# Fitting a minibinder to a Eubacteriales inclusion body protein

We began with a 64-residue minibinder resting its first helix, strands and loops against an inclusion body protein from Eubacteriales.

Target sequence: MSDKLKETQNPEAVSEQDATIASSGFLSRRGLLAEFEFQTLQPTNTSGATSIPLTTTPTTIACLTGDDALNILDVCSRVWLTATVGWQAINNADGEEKVDILFKIFRDAPVTGSLIFSCRQSADADEDDLATTTFTHVDLPLLPIDPCDKHCHKKVSYFLTAELPLAGSQANVIGPITFTGAQILPNPK

Starting design: GDHYQVEVPPYESREEAEAQAEQLAALVRRMQPDATVELYEEDGKIYVDIILPDGDIDTFIFRN

A model of the two together, with the target as the first chain:
């Protein structure tokens, strides 16, 4: 094993591999944000704020649609989604000590659209616990984009829902609610 | 500046489709006060039109 193997494995100075990586535009495509959309429903959970009582049926608590929909420019675009949701588990007379909340993200339609993410969190209902749930996800919508059709810009909408998986549980979304989507273009090949 | 239209996959009941359409309309009205949101029924389907200030229209069509 000589310097030739060391040069091919990890060339440290002015190697053709290092120059090729730099010249390929790898650094110029990193973090390329084509579009950022968001919805912020009440950044705090102060008195008089939004209170959304939850049921076992999914409730849409935020969405990226209309002016906030994403215009997908490439079949391989990625959408980086983030959410922050404040909620409160509520003590009920049935003596439940924990409440589970289930968050979901749907692409294109609430409930019957594509389920692209879900997460479940618990909070202690005995003291009417306040909780803040924060999560991120990356969606690959893979929309059919015809580069020869100038009307090939495809809108995609996202819907953030919350529900109680167990009947008899009680909880409210009380804010904050922040839901964001960022379109990241694919790296060139 | 175009017409974006989505025919939403069907819900299990008419009541659910109506509830989801009403939720969407209410949420958009709250969050996008410069948009005009019209909720109406035509041919057994429920339409939510989101008319943006620049004249673009996004339409969601709910059904069961």
């Amino acid at each position: 094993m000589s310097d030739k193997l060391k040069e091919t494995q990890n060339p440290e100075a002015v190697s053709e591999q290092d120059a090729t990586i730099a010249s390929s535009g790898f650094l110029s495509r990193r973090g390329l944000l084509a579009e950022f959309e968001f919805q912020t429903l009440q950044p705090t959970n102060t008195s008089g704020a939004t209170s959304i009582p939850l049921t076992t049926t999914p409730t849409t608590i935020a969405c990226l649609t209309g002016d906030d929909a994403l215009n997908i420019l490439d079949v391989c675009s990625r959408v980086w989604l983030t959410a922050t949701v404040g909620w409160q588990a509520i003590n009920n007379a049935d003596g439940e000590e924990k409440v589970d909340i289930l968050f979901k993200i749907f692409r294109d339609a609430p409930v019957t659209g594509s389920l692209i993410f879900s997460c479940r969190q618990s909070a202690d209902a005995d003291e009417d616990d306040l909780a803040t749930t924060t999560f991120t996800h990356v969606d690959l919508p893979l929309l059919p984009i015809d580069p020869c059709d100038k009307h090939c810009h495809k809108k995609v909408s996202y819907f953030l829902t919350a529900e109680l998986p167990l009947a008899g549980s009680q909880a409210n979304v009380i804010g904050p609610i922040t839901f964001t989507g960022a379109q990241i273009l694919p790296n060139p090949k | 500046g175009d017409h974006y239209q989505v025919e939403v996959p069907p819900y299990e009941s008419r009541e659910e489709a109506e509830a989801q359409a009403e939720q969407l309309a209410a949420l958009v009205r709250r969050m996008q006060p410069d948009a005009t949101v019209e909720l109406y029924e035509e041919d057994g389907k429920i339409y939510v039109d989101i008319i943006l200030p620049d004249g673009d229209i996004d339409t969601f069509i709910f059904r069961n």

The binder's helix 1 lay along the target strand at T60 to C63 and reached target Q39 and L41. An early binder loop met target A109 to T112, while the binder's strands touched target G66, D67, K155 and F159.

All structures and outcomes here came from prediction, with no experiment to confirm them. Each mutant was built on the incumbent, the best design so far, and compared with it.

## 1. D2E/M31S/L52Q

Our first mutant, D2E/M31S/L52Q, ranked far higher than the start and became the incumbent. On helix 1, methionine 31 had rested against target Q39 and L41; serine gave up L41 but hydrogen-bonded to Q39. On strand 3, Q52 lost the leucine's contact with target G66 and stayed beside D67, while loop residue E2 made no lasting contact. Polar side chains plausibly suited these polar neighbours, though no single mutation could take the credit.

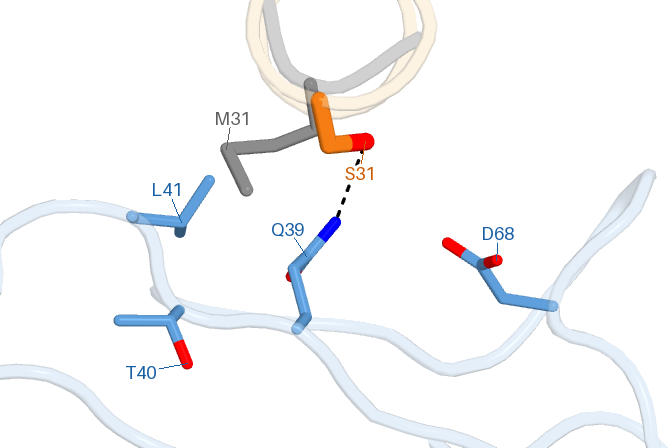
M31S near target Q39, T40, L41 and D68, with the old side chain gray, the new one orange and target residues blue. Only one of the repeated predictions is pictured each time, with dashes for its possible hydrogen bonds; the description keeps to bonds found in a majority of the models.

## 2. S31M/Q52N

With S31M/Q52N, the predicted effect was negative. Methionine regained target L41 but lost the hydrogen bond to Q39. The shorter N52 still touched target D67, and binder D54 now sat close to that same acid. Either the missing bond or the neighbouring negative charges could have cost it, and we kept the incumbent.

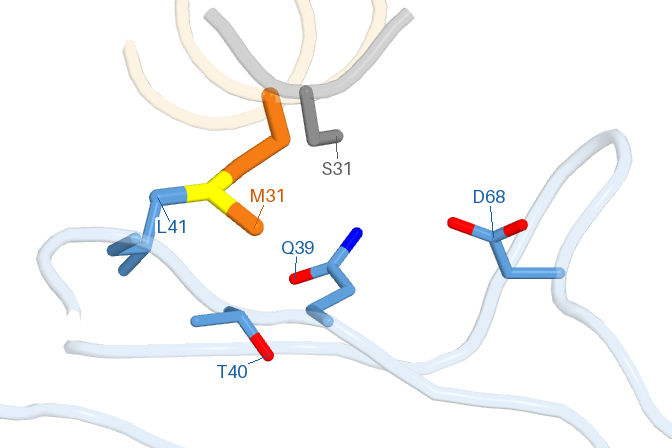
S31M beside target Q39, T40, L41 and D68.

## 3. Y11F/F60G

Y11F/F60G underperformed badly in silico. Without its hydroxyl, loop residue 11 no longer hydrogen-bonded to the backbone of target P110, and it traded target T112 for T57. On strand 4, glycine removed the ring that had covered target T65 and F159. The binder shifted, and its V8 and P9 let go of the target, suggesting that one or both tyrosine and phenylalanine contacts had held it in place.

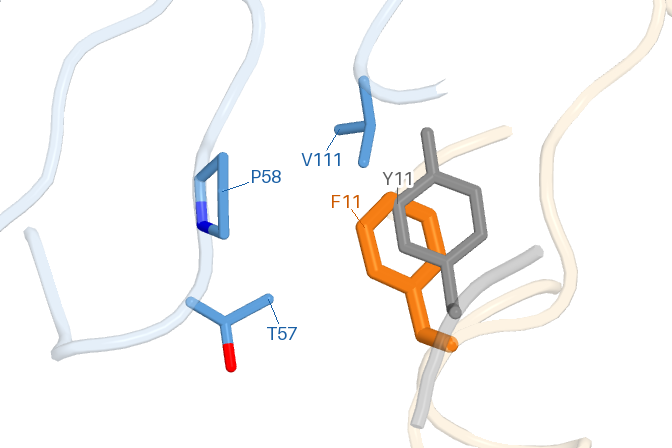
Y11F near target T57, P58 and V111, with the old binder laid onto the new pose.

## 4. F60D/F62I

The strand 4 pair F60D/F62I was inferior by the score. The binder's phenylalanines had lain against target T65, F159 and P110, and neither replacement kept a stable contact. Again the binder moved. An aspartate is a poor partner for a greasy ring, and isoleucine may have lacked the reach to meet the proline.

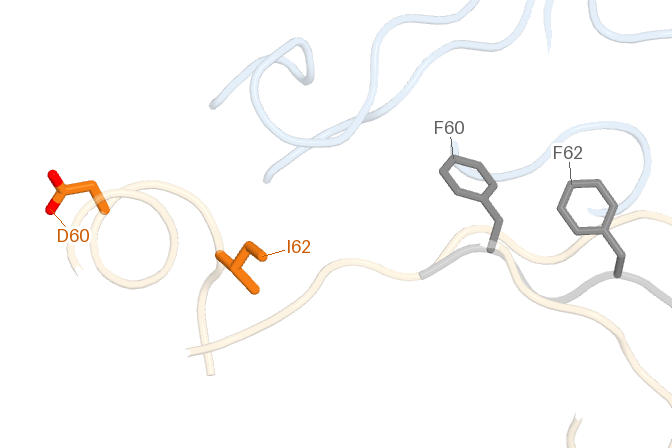
F60D and F62I, with the old binder laid onto the new pose and no target residue close enough to draw.

## 5. Y11I/Q32Y

Y11I/Q32Y, in two binder loops, ranked far lower. The mutant could not be placed reliably, so only the old contacts could guide us. Y11 had hydrogen-bonded to the backbone of target P110, and Q32 to target D68 and the T65 backbone. Isoleucine cannot supply such a side-chain bond, and a bulky tyrosine may have fitted poorly where the flexible amide had been.

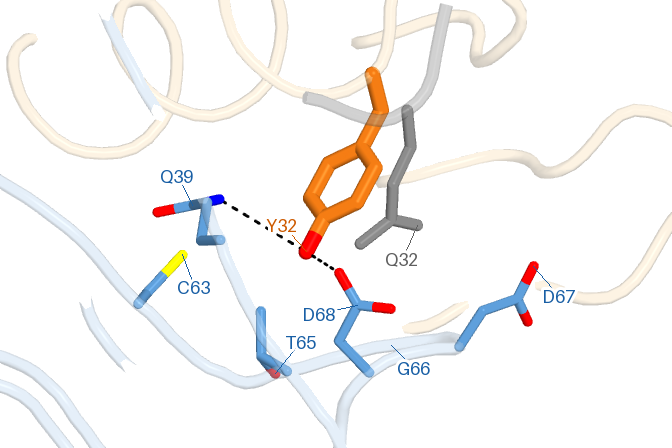
Q32Y among target Q39, C63, T65, G66, D67 and D68.

## 6. Y4F/E16L

Y4F/E16L outperformed the incumbent in silico and replaced it. On strand 1, phenylalanine leaned on target K155 just as tyrosine had. On helix 1, position 16 went from grazing target V111 to grazing T57. Such small differences in contact did not explain the gain.

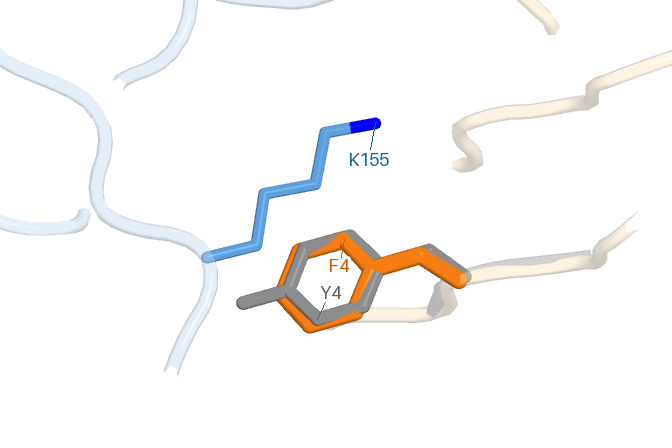
Y4F next to target K155.

## 7. Q32N/Q52K/D58H

For Q32N/Q52K/D58H, the predicted effect was strongly negative, and no dependable binding arrangement emerged. Binder Q32 had bonded to target D68 and the backbone of T65 and D67, which the shorter asparagine might not reach. Q52 had touched target D67, and strand 4's D58 had formed a salt bridge with target K155 and a hydrogen bond to the G66 backbone. With all three changed, the cause remained open.

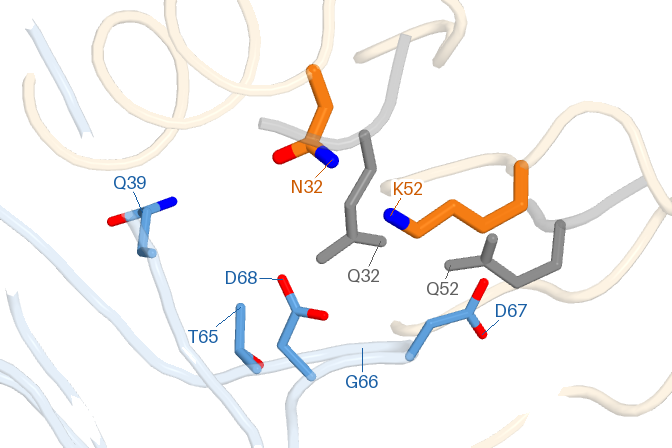
Q32N and Q52K near target Q39, T65, G66, D67 and D68.

## 8. Q20M/L27M/F60H

Q20M/L27M/F60H was far inferior by the score. On helix 1, methionine 20 stayed against target P110 and V111 but lost the glutamine's hydrogen bonds to target T60 and the P58 backbone. Methionine 27 exchanged target T60 for L41 and lost a backbone bond to Q39. Binder H60 hydrogen-bonded to target T65 but left F159, so the new polar contact apparently did not repay the combined losses.

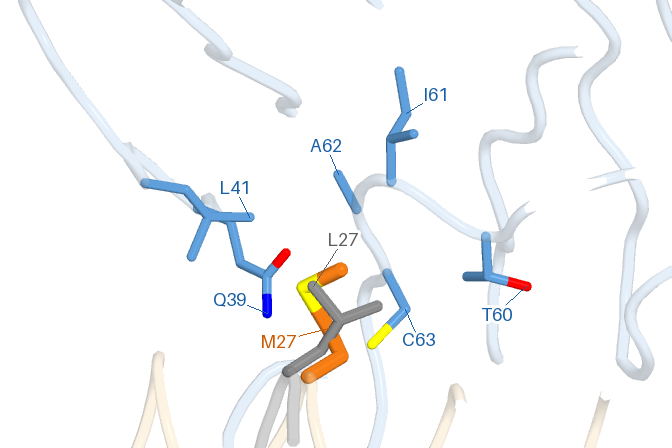
L27M against target Q39, L41 and T60 to C63.

## 9. E15A/A19L

The helix 1 mutant E15A/A19L ranked lower. Position 15 made no lasting target contact with either side chain, and the new leucine only brushed target T57 and P58. The interface offered no clear explanation.

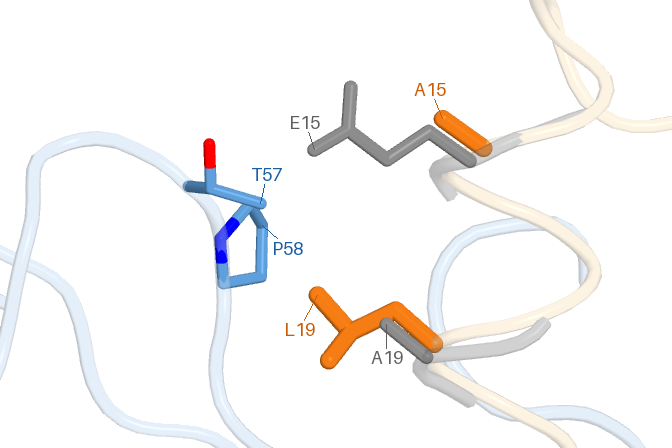
A19L and E15A, with target T57 and P58.

## 10. Q20Y/L27F

Q20Y/L27F, also on helix 1, underperformed by a wide margin in silico. Tyrosine kept the hydrogen bond to the target P58 backbone but lost the one to T60. Phenylalanine spread onto target Q39 and L41, giving up T60 and the backbone bond to Q39. Nearby, binder R30 stopped resting on target L41, and binder Q32 lost its bonds to D67 and D68. The larger ring at 27 may have unseated this end of the helix.

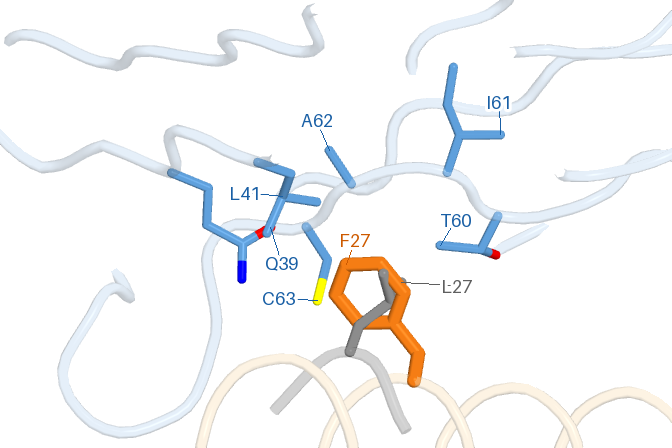
L27F against target Q39, L41 and T60 to C63.

## 11. F4Y/Q20Y/D58M

F4Y/Q20Y/D58M was superior by the score and became the incumbent. The restored Y4 hydrogen-bonded to the backbone of target K155. Y20 kept the bond to the target P58 backbone and lay against P58, P110 and V111, a nonpolar patch well suited to a ring, while binder Q23 picked up the bond to target T60. M58 traded the K155 salt bridge and G66 hydrogen bond for packing against target G66 and A69.

Since Q20Y also appeared in the previous mutant, L27F became the likelier cause of that loss.

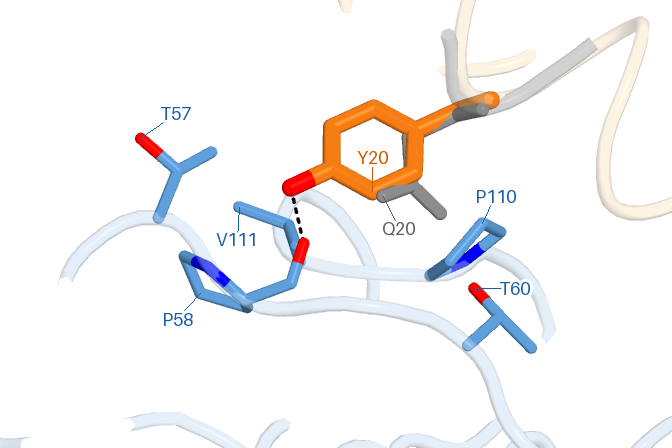
Q20Y among target T57, P58, T60, P110 and V111.

## 12. E2D/V28M/Q52T

E2D/V28M/Q52T ranked about level, leaving the incumbent in place. Binder D2 only grazed target H153, and T52 touched target D67 as glutamine had. On helix 1, methionine 28 made firmer contact with target T65 than valine had, but binder L27 lost its backbone bond to target Q39. These changes may have been minor, or may have cancelled out.

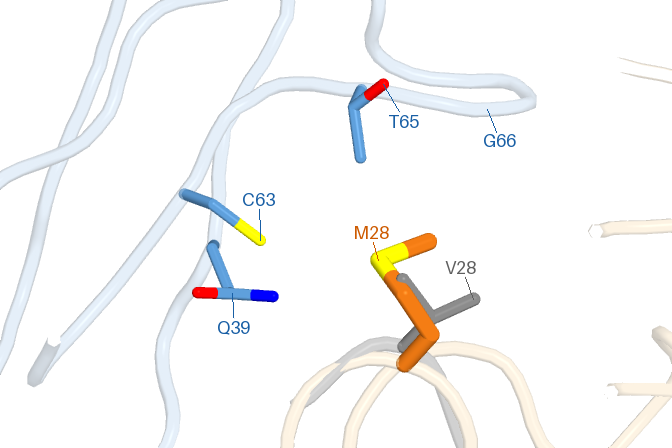
V28M near target Q39, C63, T65 and G66.

## 13. L24K/F60I

The predicted effect of L24K/F60I was sharply negative, with no trustworthy placement on the target. L24 on helix 1 and F60 on strand 4 had both pressed against target F159. Putting a charge beside that ring while shrinking its aromatic partner probably spoiled a shared hydrophobic contact.

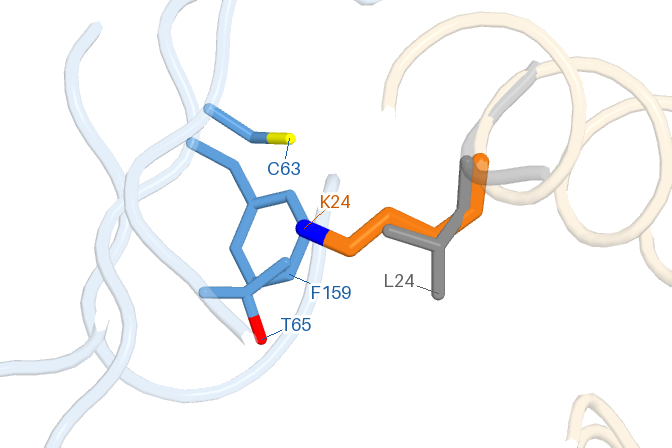
L24K near target C63, T65 and F159, with the mutant laid onto the earlier design's pose.

## 14. Y11W/F60L/F62K

Y11W/F60L/F62K ranked much lower, and its position on the target was again uncertain. Binder Y11 had hydrogen-bonded to target T112 and the P110 backbone, using a hydroxyl that tryptophan lacks. The strand 4 mutations removed the rings facing target F159 and P110. Size or hydrophobicity alone seemed unable to stand in for this set of aromatic residues.

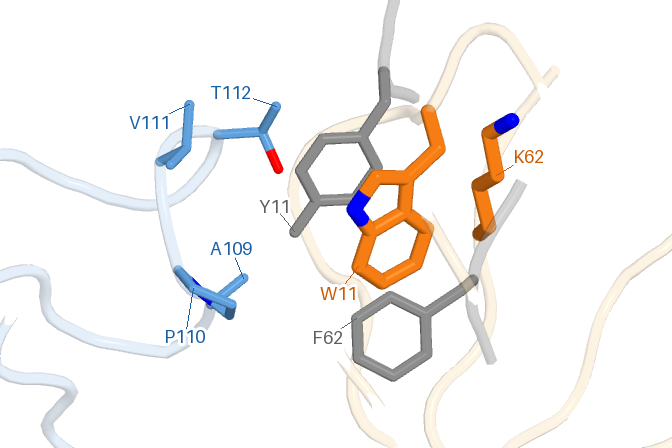
Y11W and F62K near target A109 to T112, with the mutant laid onto the earlier design's pose.

## 15. E2S/A19D/Y20Q

E2S/A19D/Y20Q underperformed in silico. Binder positions 2 and 19 had no stable target contact before or after. Glutamine 20 kept only target V111, losing P58 and P110, and binder Q23 lost its hydrogen bond to the target T60 side chain. This supported a role for the tyrosine, without isolating it.

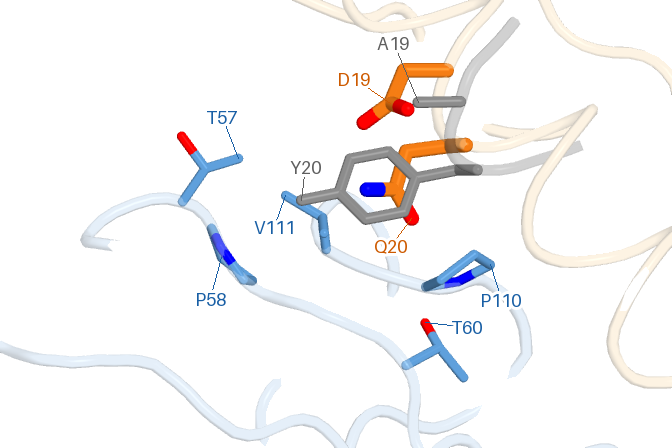
Y20Q and A19D near target T57, P58, T60, P110 and V111.

## What the predictions favored

The best design was mutant 11, which carried D2E/E16L/Q20Y/M31S/L52Q/D58M relative to the start. It ranked far higher than the start, with a confidently predicted interface.

Final design: GEHYQVEVPPYESRELAEAYAEQLAALVRRSQPDATVELYEEDGKIYVDIIQPDGDIMTFIFRN

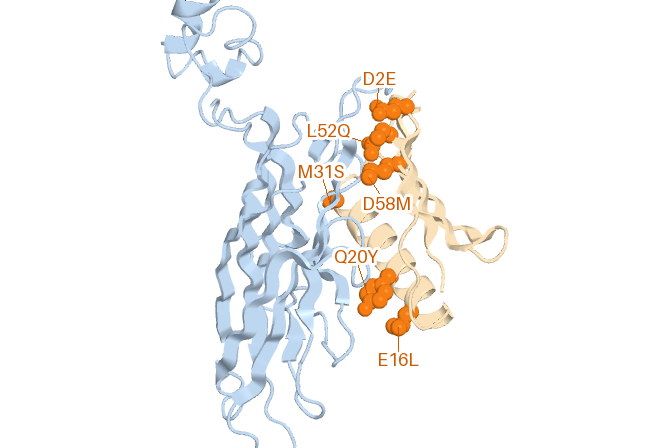
The final complex, with the target pale blue, the binder pale orange and side chains that differ from the start as orange spheres.

Around target P58 and P110 to T112, the predictions favored tyrosines at binder positions 11 and 20, combining ring packing with hydrogen bonds, and phenylalanine at 62. At target F159 they favored hydrophobic cover from binder L24 and F60. Along target T60 to C63 they favored leucine at binder 27, with Q23 supplying hydrogen bonds.

The polar edge was best served by binder S31 at target Q39 and binder Q32 at target T65 to D68. Methionine at binder 58 suited target G66 and A69, so the K155 salt bridge appeared dispensable. Either tyrosine or phenylalanine served at binder 4.

The predictions argued against replacing binder Y11, L27, Q32, F60 or F62, and against a charge facing target F159. Because every mutant combined mutations, these preferences remained inferences.